User: The target is an NAD(P)-dependent oxidoreductase from Bacillota.

Target sequence: MMKIGFIGVGVMGKGMVKNLCKANYDVSIYTRTKDKVLDILDQVTWCDSIKECVKDKDIIMTMVGFPKDVEEVYFESDGIIENVNPNSILIDFTTSTPCLSQKIYKICKDKQIFSLDAPVSGEILVH

Starting nanobody, numbered sequentially: EVQLVESGGGLVQAGGSLRLSCVASGITLKDSPMAWYRQPPGNERDWVATIQDDMIQYADSVKGRFTVSRDNAKNTLYLQMNSLEPEDTATYYCWDALALIWGQGTLVTVSS

Reply: The structures and binding outcomes are all predictions, with no experimental measurements behind them.

User: In CDR3, the binder's Leu98 rests on target Leu116, and its backbone hydrogen-bonds to Ser121. Does p.Leu98Arg damage the interface?

Reply: No, it is predicted to benefit binding, and the variant becomes the current lead. Arg98 only grazes target Leu116 and Asp117, so the contacts don't explain the gain.

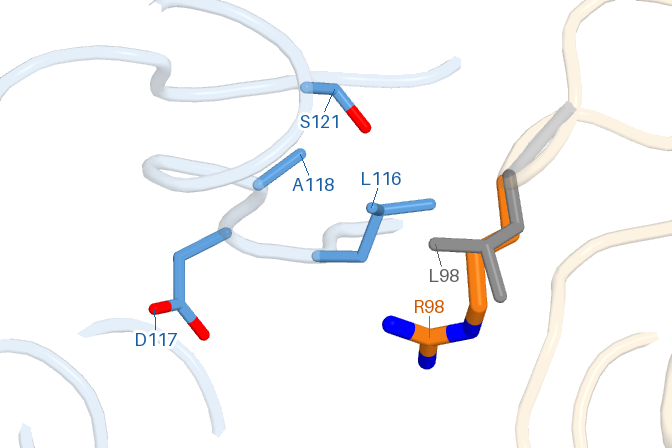
Binder p.Leu98Arg near target Leu116 and Asp117, with the old side chain gray, the new one orange and target residues blue. Each close-up shows one of several predicted models, with close polar atoms joined by dashes; the text goes by what most predictions agree on, which may be fewer bonds.

User: CDR1's Pro33 sits against target Ile89 and Leu116, and CDR3's Leu100 against Met61. Is p.Pro33Val with p.Leu100Phe an improvement?

Reply: Yes, a predicted improvement, and both carry forward. Val33 adds target Phe114 and Phe100 adds Tyr25, to which binder Trp102 now hydrogen-bonds. Fuller coverage of hydrophobic surface probably helps, though neither substitution can be credited alone.

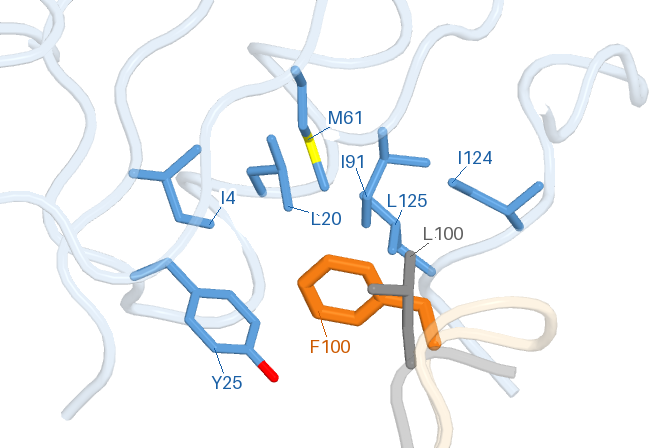
Binder p.Leu100Phe near target Tyr25 and Met61.

User: Asp53 in CDR2 hydrogen-bonds to target Tyr105. What is the net effect of p.Asp53Phe?

Reply: No net effect is predicted, so the current lead stays. Phe53 lies against the same tyrosine, and ring packing may offset the lost bond.

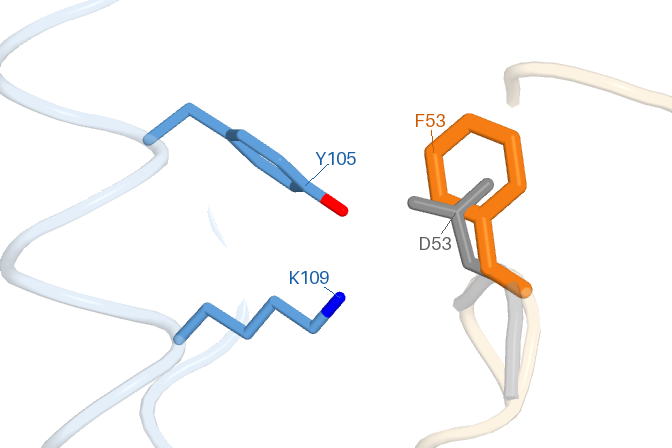
Binder p.Asp53Phe near target Tyr105 and Lys109.

User: CDR2's Ile51 just brushes target Phe114. Does p.Ile51Leu harm the interface?

Reply: No, predicted binding holds, and the current lead is unchanged. Leucine is chemically similar and makes equally little contact.

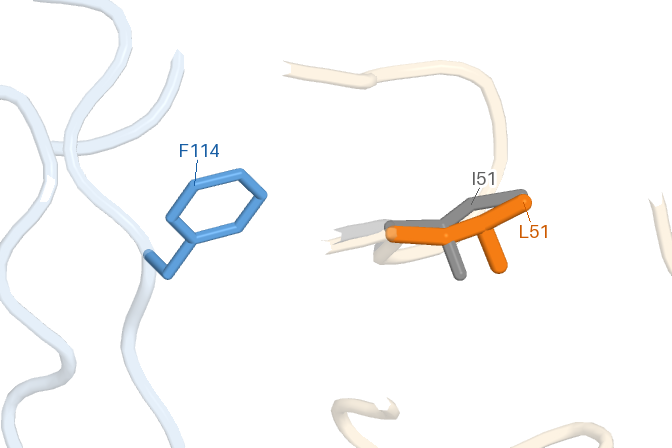
Binder p.Ile51Leu near target Phe114.

User: Binder Thr50 contacts target Ile89 and Phe114, Asp53 bonds to Tyr105, and Phe100 meets Tyr25 and Met61. Do p.Thr50Val, p.Asp53Tyr and p.Phe100Glu together improve binding?

Reply: No, they bring a large predicted regression and are dropped. No reliable binding arrangement emerges. A charge in Phe100's hydrophobic site is a plausible cause, but is not tested alone.

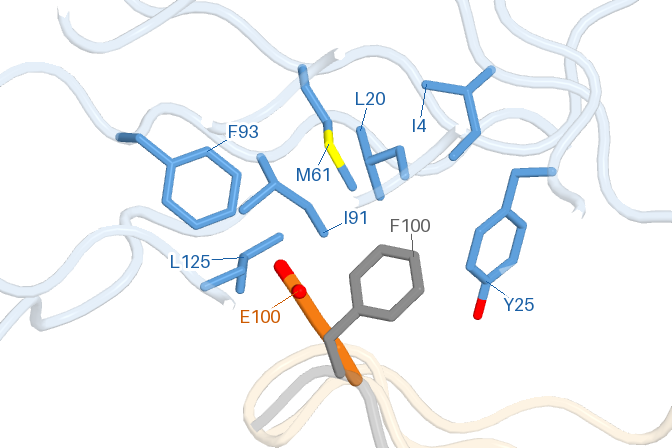
Binder p.Phe100Glu near target Tyr25 and Met61.

User: CDR3's Ala97 rests on target Leu116. What does p.Ala97Lys do overall?

Reply: It causes a large predicted loss and is discarded. Lys97 hydrogen-bonds to the backbone of target Asn87 and presses on Ile89, which binder Thr50 and Trp95 lose. The long, charged side chain seems to displace its neighbors from a hydrophobic strand.

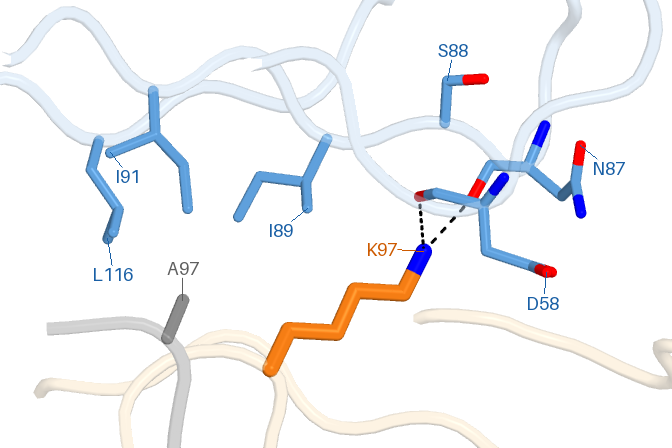
Binder p.Ala97Lys near target Asn87, Ile89 and Leu116.

User: Binder Val33 covers target Ile89, Phe114 and Leu116, Asp53 bonds to Tyr105, and Ile56 skims Phe114. Does this round's set of p.Val33Met, p.Asp53Glu and p.Ile56Glu do damage?

Reply: Yes, predicted binding suffers, so the current lead stands. Met33 adds target Ser115, Glu53 adds a salt bridge to Lys109, and Glu56 stays peripheral. The added contacts leave the loss unexplained.

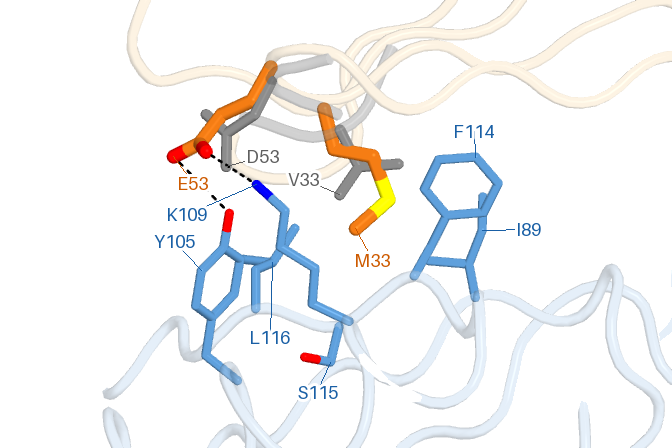
Binder p.Val33Met and p.Asp53Glu near target Ile89, Tyr105, Lys109 and Phe114.

User: Binder Ile56 skims target Phe114, Gln57 lies on that ring and bonds to Gln112's backbone, and Ala99 grazes Ile124. Are p.Ile56Thr, p.Gln57Gly and p.Ala99Tyr an improvement?

Reply: Yes, computed binding improves, and all three join the current lead. Gly57 makes little contact, but Thr56's backbone now bonds to target Gln112, and Tyr99 settles on Ile124. Binder Glu44 packs against target Met1, and Arg45 gains a backbone bond to it. Glycine may let CDR2 sit closer while tyrosine buries more surface, but their shares can't be separated.

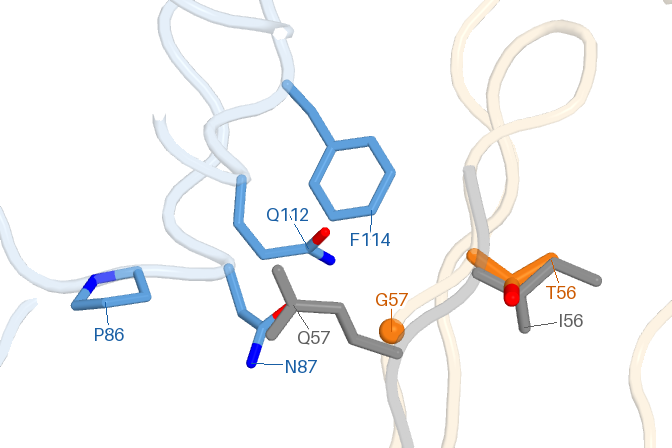
Binder p.Gln57Gly and p.Ile56Thr near target Gln112 and Phe114.

User: Binder Thr56 bonds to target Gln112, and Gly57 lightly touches Asn87, Gln112 and Phe114. Phe100 now nestles among target Met2, Ile4, Leu20, Tyr25, Met61 and Leu125. What is the net effect of p.Thr56Asp, p.Gly57Leu and p.Phe100Leu?

Reply: A large predicted loss, so none is kept. Asp56 loses the bond, Leu57 meets target Asn87 and Phe114, and Leu100 keeps only Met61. An underfilled pocket and a shifted CDR2 could both contribute.

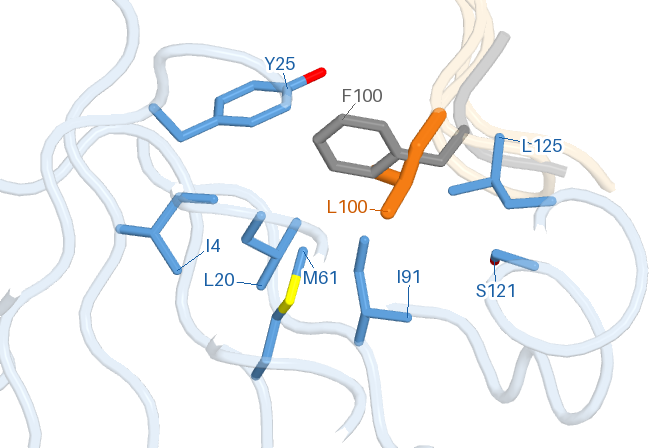
Binder p.Phe100Leu near target Leu20, Tyr25 and Met61.

User: In CDR1, Leu29 has no steady contact and Ser32 grazes target Leu116, while CDR2's Met55 lies across Lys109, Gln112 and Phe114. Do p.Leu29Val, p.Ser32Ala and p.Met55Gln hurt?

Reply: No, binding is expected to hold, and the current lead remains. Val29 and Ala32 make no lasting contact. Gln55 still lies on target Lys109 and Phe114 and hydrogen-bonds to Gln112, apparently a fair exchange.

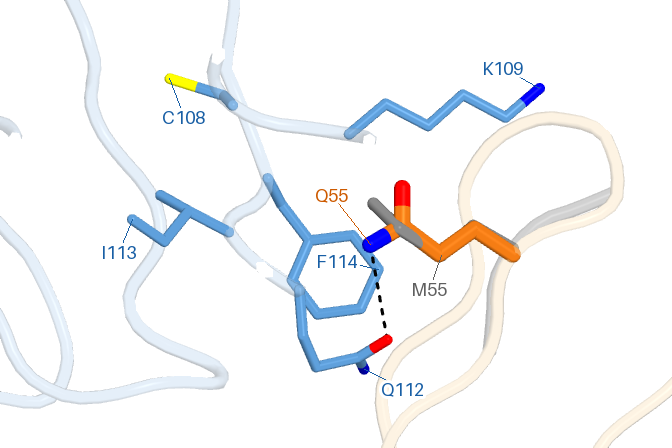
Binder p.Met55Gln near target Lys109, Gln112 and Phe114.

User: Binder Ile51 brushes target Phe114. Arg98 now contacts Leu116 and Pro119 and bonds to Asp117's backbone, and Phe100 fills its pocket. Do p.Ile51Lys, p.Arg98Asn and p.Phe100Pro improve things?

Reply: No, this is a predicted regression and is set aside. Lys51 stays marginal, Asn98 only skims target Leu116 and Ala118, and Pro100 only skims Leu125 and His127. The shorter side chains probably cost CDR3 its grip.

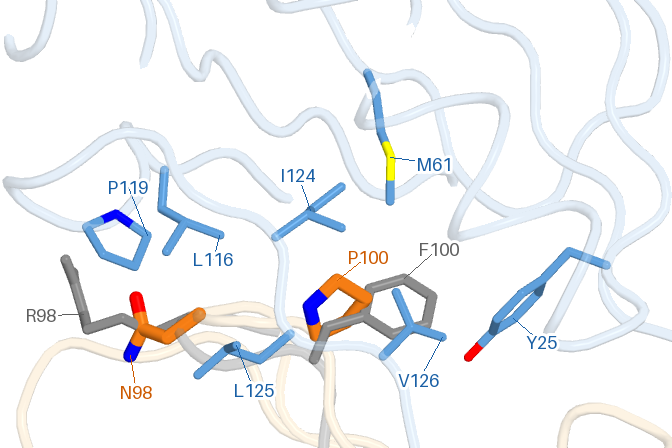
Binder p.Phe100Pro and p.Arg98Asn near target Tyr25, Met61, Leu116 and Pro119.

User: CDR2's Asp54 forms a salt bridge with target Lys109. What is the net effect of p.Asp54Gln?

Reply: None is predicted, and the current lead keeps Asp54. Gln54 has no steady contact, suggesting that the bridge adds little, perhaps because water competes for the charges.

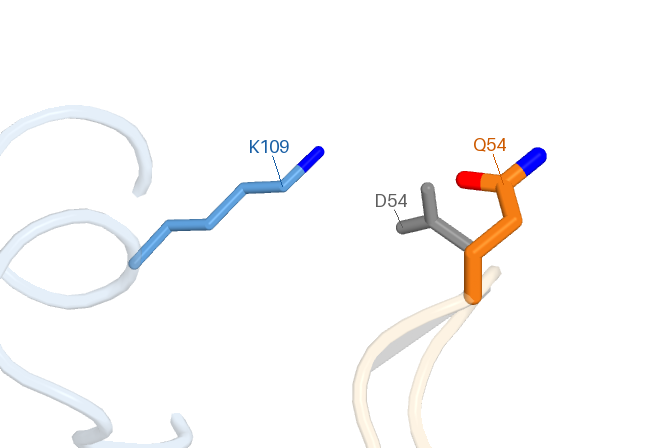
Binder p.Asp54Gln near target Lys109.

User: Binder Asp53 bonds to target Tyr105, Ala97 rests on Leu116, and Tyr99 on Ile124. Do p.Asp53Gly, p.Ala97Asn and p.Tyr99Leu damage the interface?

Reply: Yes, modelled binding suffers, and they are dropped. Gly53 loses contact, Asn97 only grazes target Ile91 and Leu116, and Leu99 only grazes Leu125. All three sites loosen, and gains elsewhere seem not to compensate.

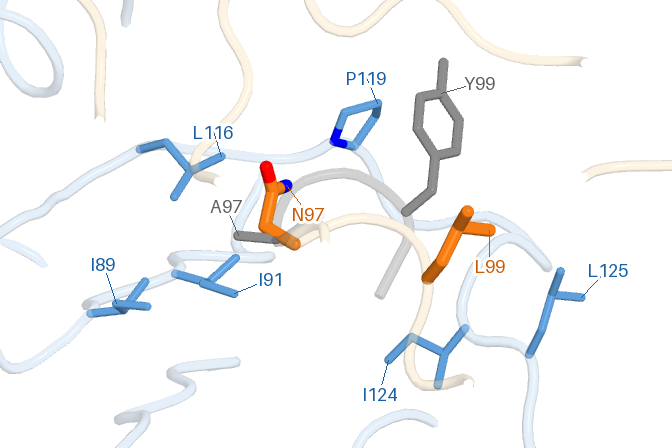
Binder p.Ala97Asn and p.Tyr99Leu near target Ile91, Leu116, Ile124 and Leu125.

User: Binder Gln52 contacts target Tyr105 and Phe114 and bonds to Ser115's backbone, Asp53 bonds to Tyr105, and Phe100 occupies its pocket. Do p.Gln52Ile, p.Asp53Asn and p.Phe100His bind better?

Reply: No, they are predicted to bind far worse and are not kept. The binder finds no dependable placement. Isoleucine cannot make glutamine's side-chain bond and histidine is polar for this pocket, so either may be responsible.

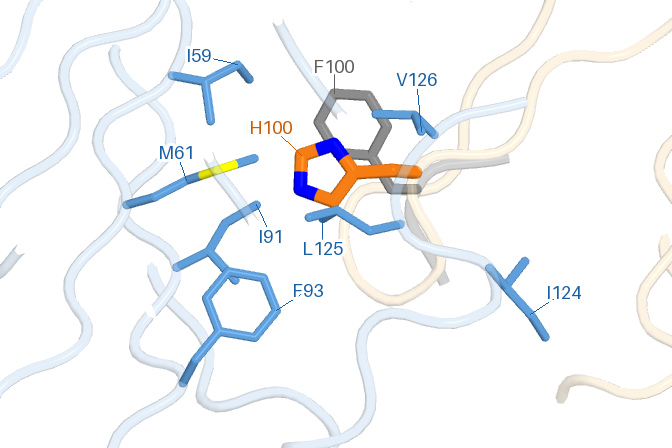
Binder p.Phe100His, laid onto the earlier design's pose, near target Met61, Ile91 and Leu125.

User: Binder Ile51 and Gly57 both brush target Phe114, and Phe100 sits among Leu20, Tyr25, Met61 and their neighbors. What do p.Ile51Met, p.Gly57Asp and p.Phe100Tyr do overall?

Reply: They give a large predicted loss, leaving the current lead in place. Met51 stays marginal and Asp57 lies against target Phe114. Tyr100 keeps Met61 but shifts toward Ile91, Phe93 and Ile124. Its hydroxyl may fit poorly, as may a charge against Phe114.

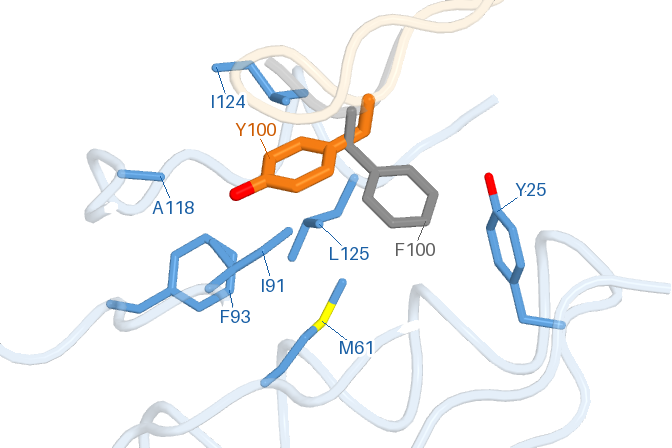
Binder p.Phe100Tyr near target Met61, Ile91, Phe93 and Ile124.

User: Binder Val33 covers target Ile89, Phe114 and Leu116, Arg98 engages Leu116, Asp117 and Pro119, and Tyr99 rests on Ile124. Do p.Val33Ile, p.Arg98Pro and p.Tyr99Phe do harm?

Reply: No, predicted binding holds, and the current lead stays. Ile33 trades target Leu116 for Ser115, Pro98 meets Leu116 and Ala118, and Phe99 keeps Ile124. With packing preserved, neither arginine's charge nor tyrosine's hydroxyl appears essential.

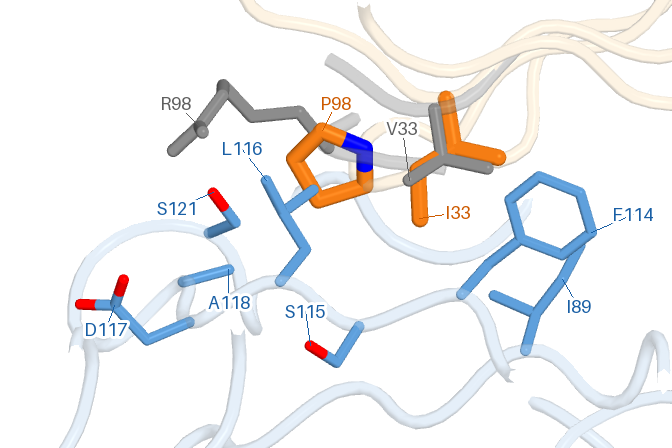
Binder p.Val33Ile and p.Arg98Pro near target Ile89, Phe114, Leu116 and Ala118.

User: Binder Ile51 brushes target Phe114, Asp53 bonds to Tyr105, and Ala97 rests on Leu116. Are p.Ile51Leu, p.Asp53Tyr and p.Ala97Val an improvement?

Reply: No, a computed regression, so they are discarded. Leu51 remains peripheral and Tyr53 lies on target Tyr105. Val97 adds Ile89 and Ile91, while binder Trp95 loses Ile89. Since Leu51 and a similar ring at 53 were each neutral earlier, crowding at 97 is the likeliest cause.

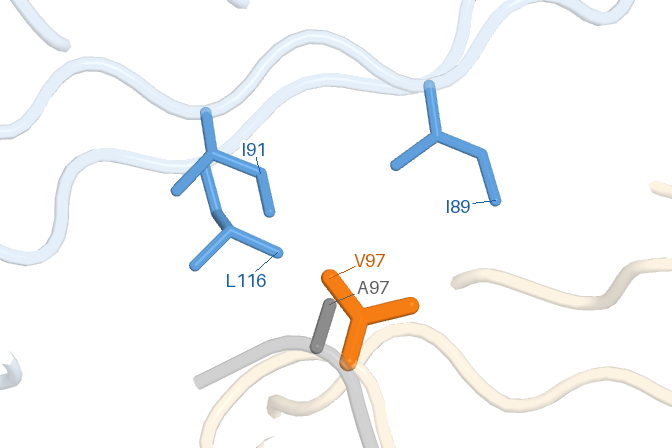
Binder p.Ala97Val near target Ile89, Ile91 and Leu116.

User: Binder Gly57 skims target Asn87, Gln112 and Phe114, Arg98 engages Leu116, Asp117 and Pro119, and Phe100 fills its pocket. What is the net effect of p.Gly57Met, p.Arg98Met and p.Phe100Leu?

Reply: A predicted loss, and none carries forward. Met57 reaches target Pro86, Asn87 and Phe114, Met98 makes just a backbone bond to Ser121, and Leu100 retains only Met61 and Leu125. Reduced CDR3 packing plausibly contributes.

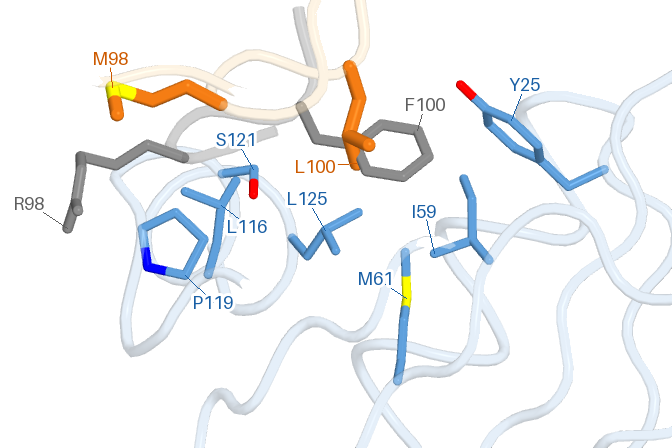
Binder p.Phe100Leu and p.Arg98Met near target Met61, Leu116, Ser121 and Leu125.

User: Binder Asp54 pairs with target Lys109, and Gly57 skims Asn87, Gln112 and Phe114. Do p.Asp54Glu and p.Gly57Phe damage the interface?

Reply: Yes, predicted binding suffers, and the current lead stands. Glu54 keeps the salt bridge, and Phe57 meets target Pro86, Asn87 and Phe114. However, binder Met55 loses target Lys109 and Thr56 loses its bond to Gln112, suggesting that the ring pushes CDR2 out of position.

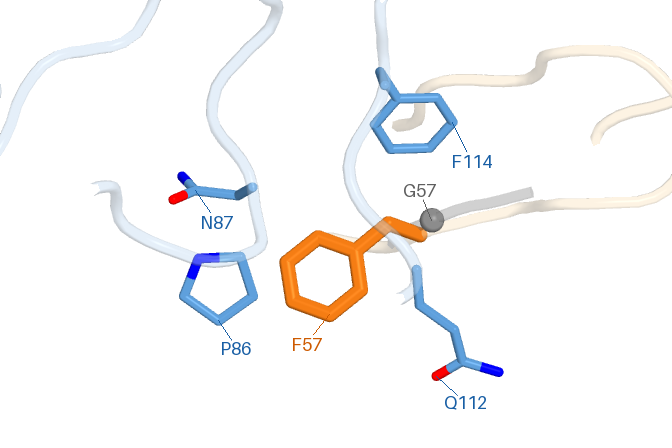
Binder p.Gly57Phe near target Pro86, Asn87 and Phe114.

User: Which design is best overall, and what does this target want?

Reply: The best carries p.Pro33Val, p.Ile56Thr, p.Gln57Gly, p.Leu98Arg, p.Ala99Tyr and p.Leu100Phe. It is predicted to bind far better than the start, with a confidently modelled interface.

Its sequence: EVQLVESGGGLVQAGGSLRLSCVASGITLKDSVMAWYRQPPGNERDWVATIQDDMTGYADSVKGRFTVSRDNAKNTLYLQMNSLEPEDTATYYCWDARYFIWGQGTLVTVSS

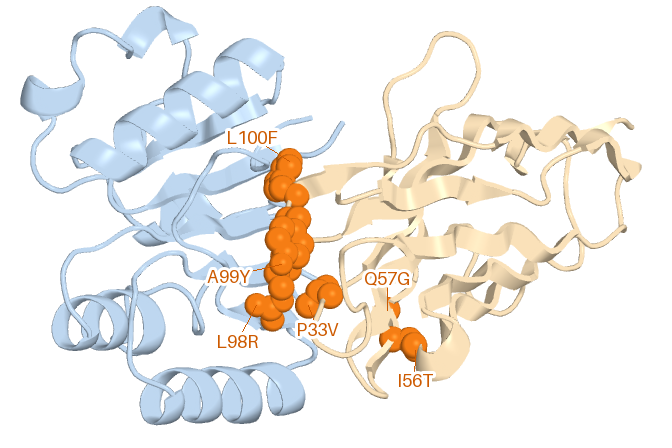
The final complex, with the target pale blue, the binder pale orange and side chains that differ from the start as orange spheres.

The predictions favor close hydrophobic coverage. Binder Phe100 fills the pocket around target Leu20, Tyr25 and Met61, and every variant replacing it fares worse, though always alongside other substitutions. Binder Val33, Thr50 and Trp95 cover the target strands bearing Ile59, Ile89 and Phe114, while framework Tyr37 and Trp102 meet target Met2. An aromatic ring at binder position 99 suits target Ile124, and arginine or proline at 98 can cover Leu116.

Binder Gln52 and Thr56 add hydrogen bonds to target Ser115 and Gln112, while positions 53 and 54 tolerate some change. The predictions favor keeping Ala97 and Gly57 small, and avoiding smaller or more polar residues at 100 and bulky side chains that gain contacts by displacing their neighbors.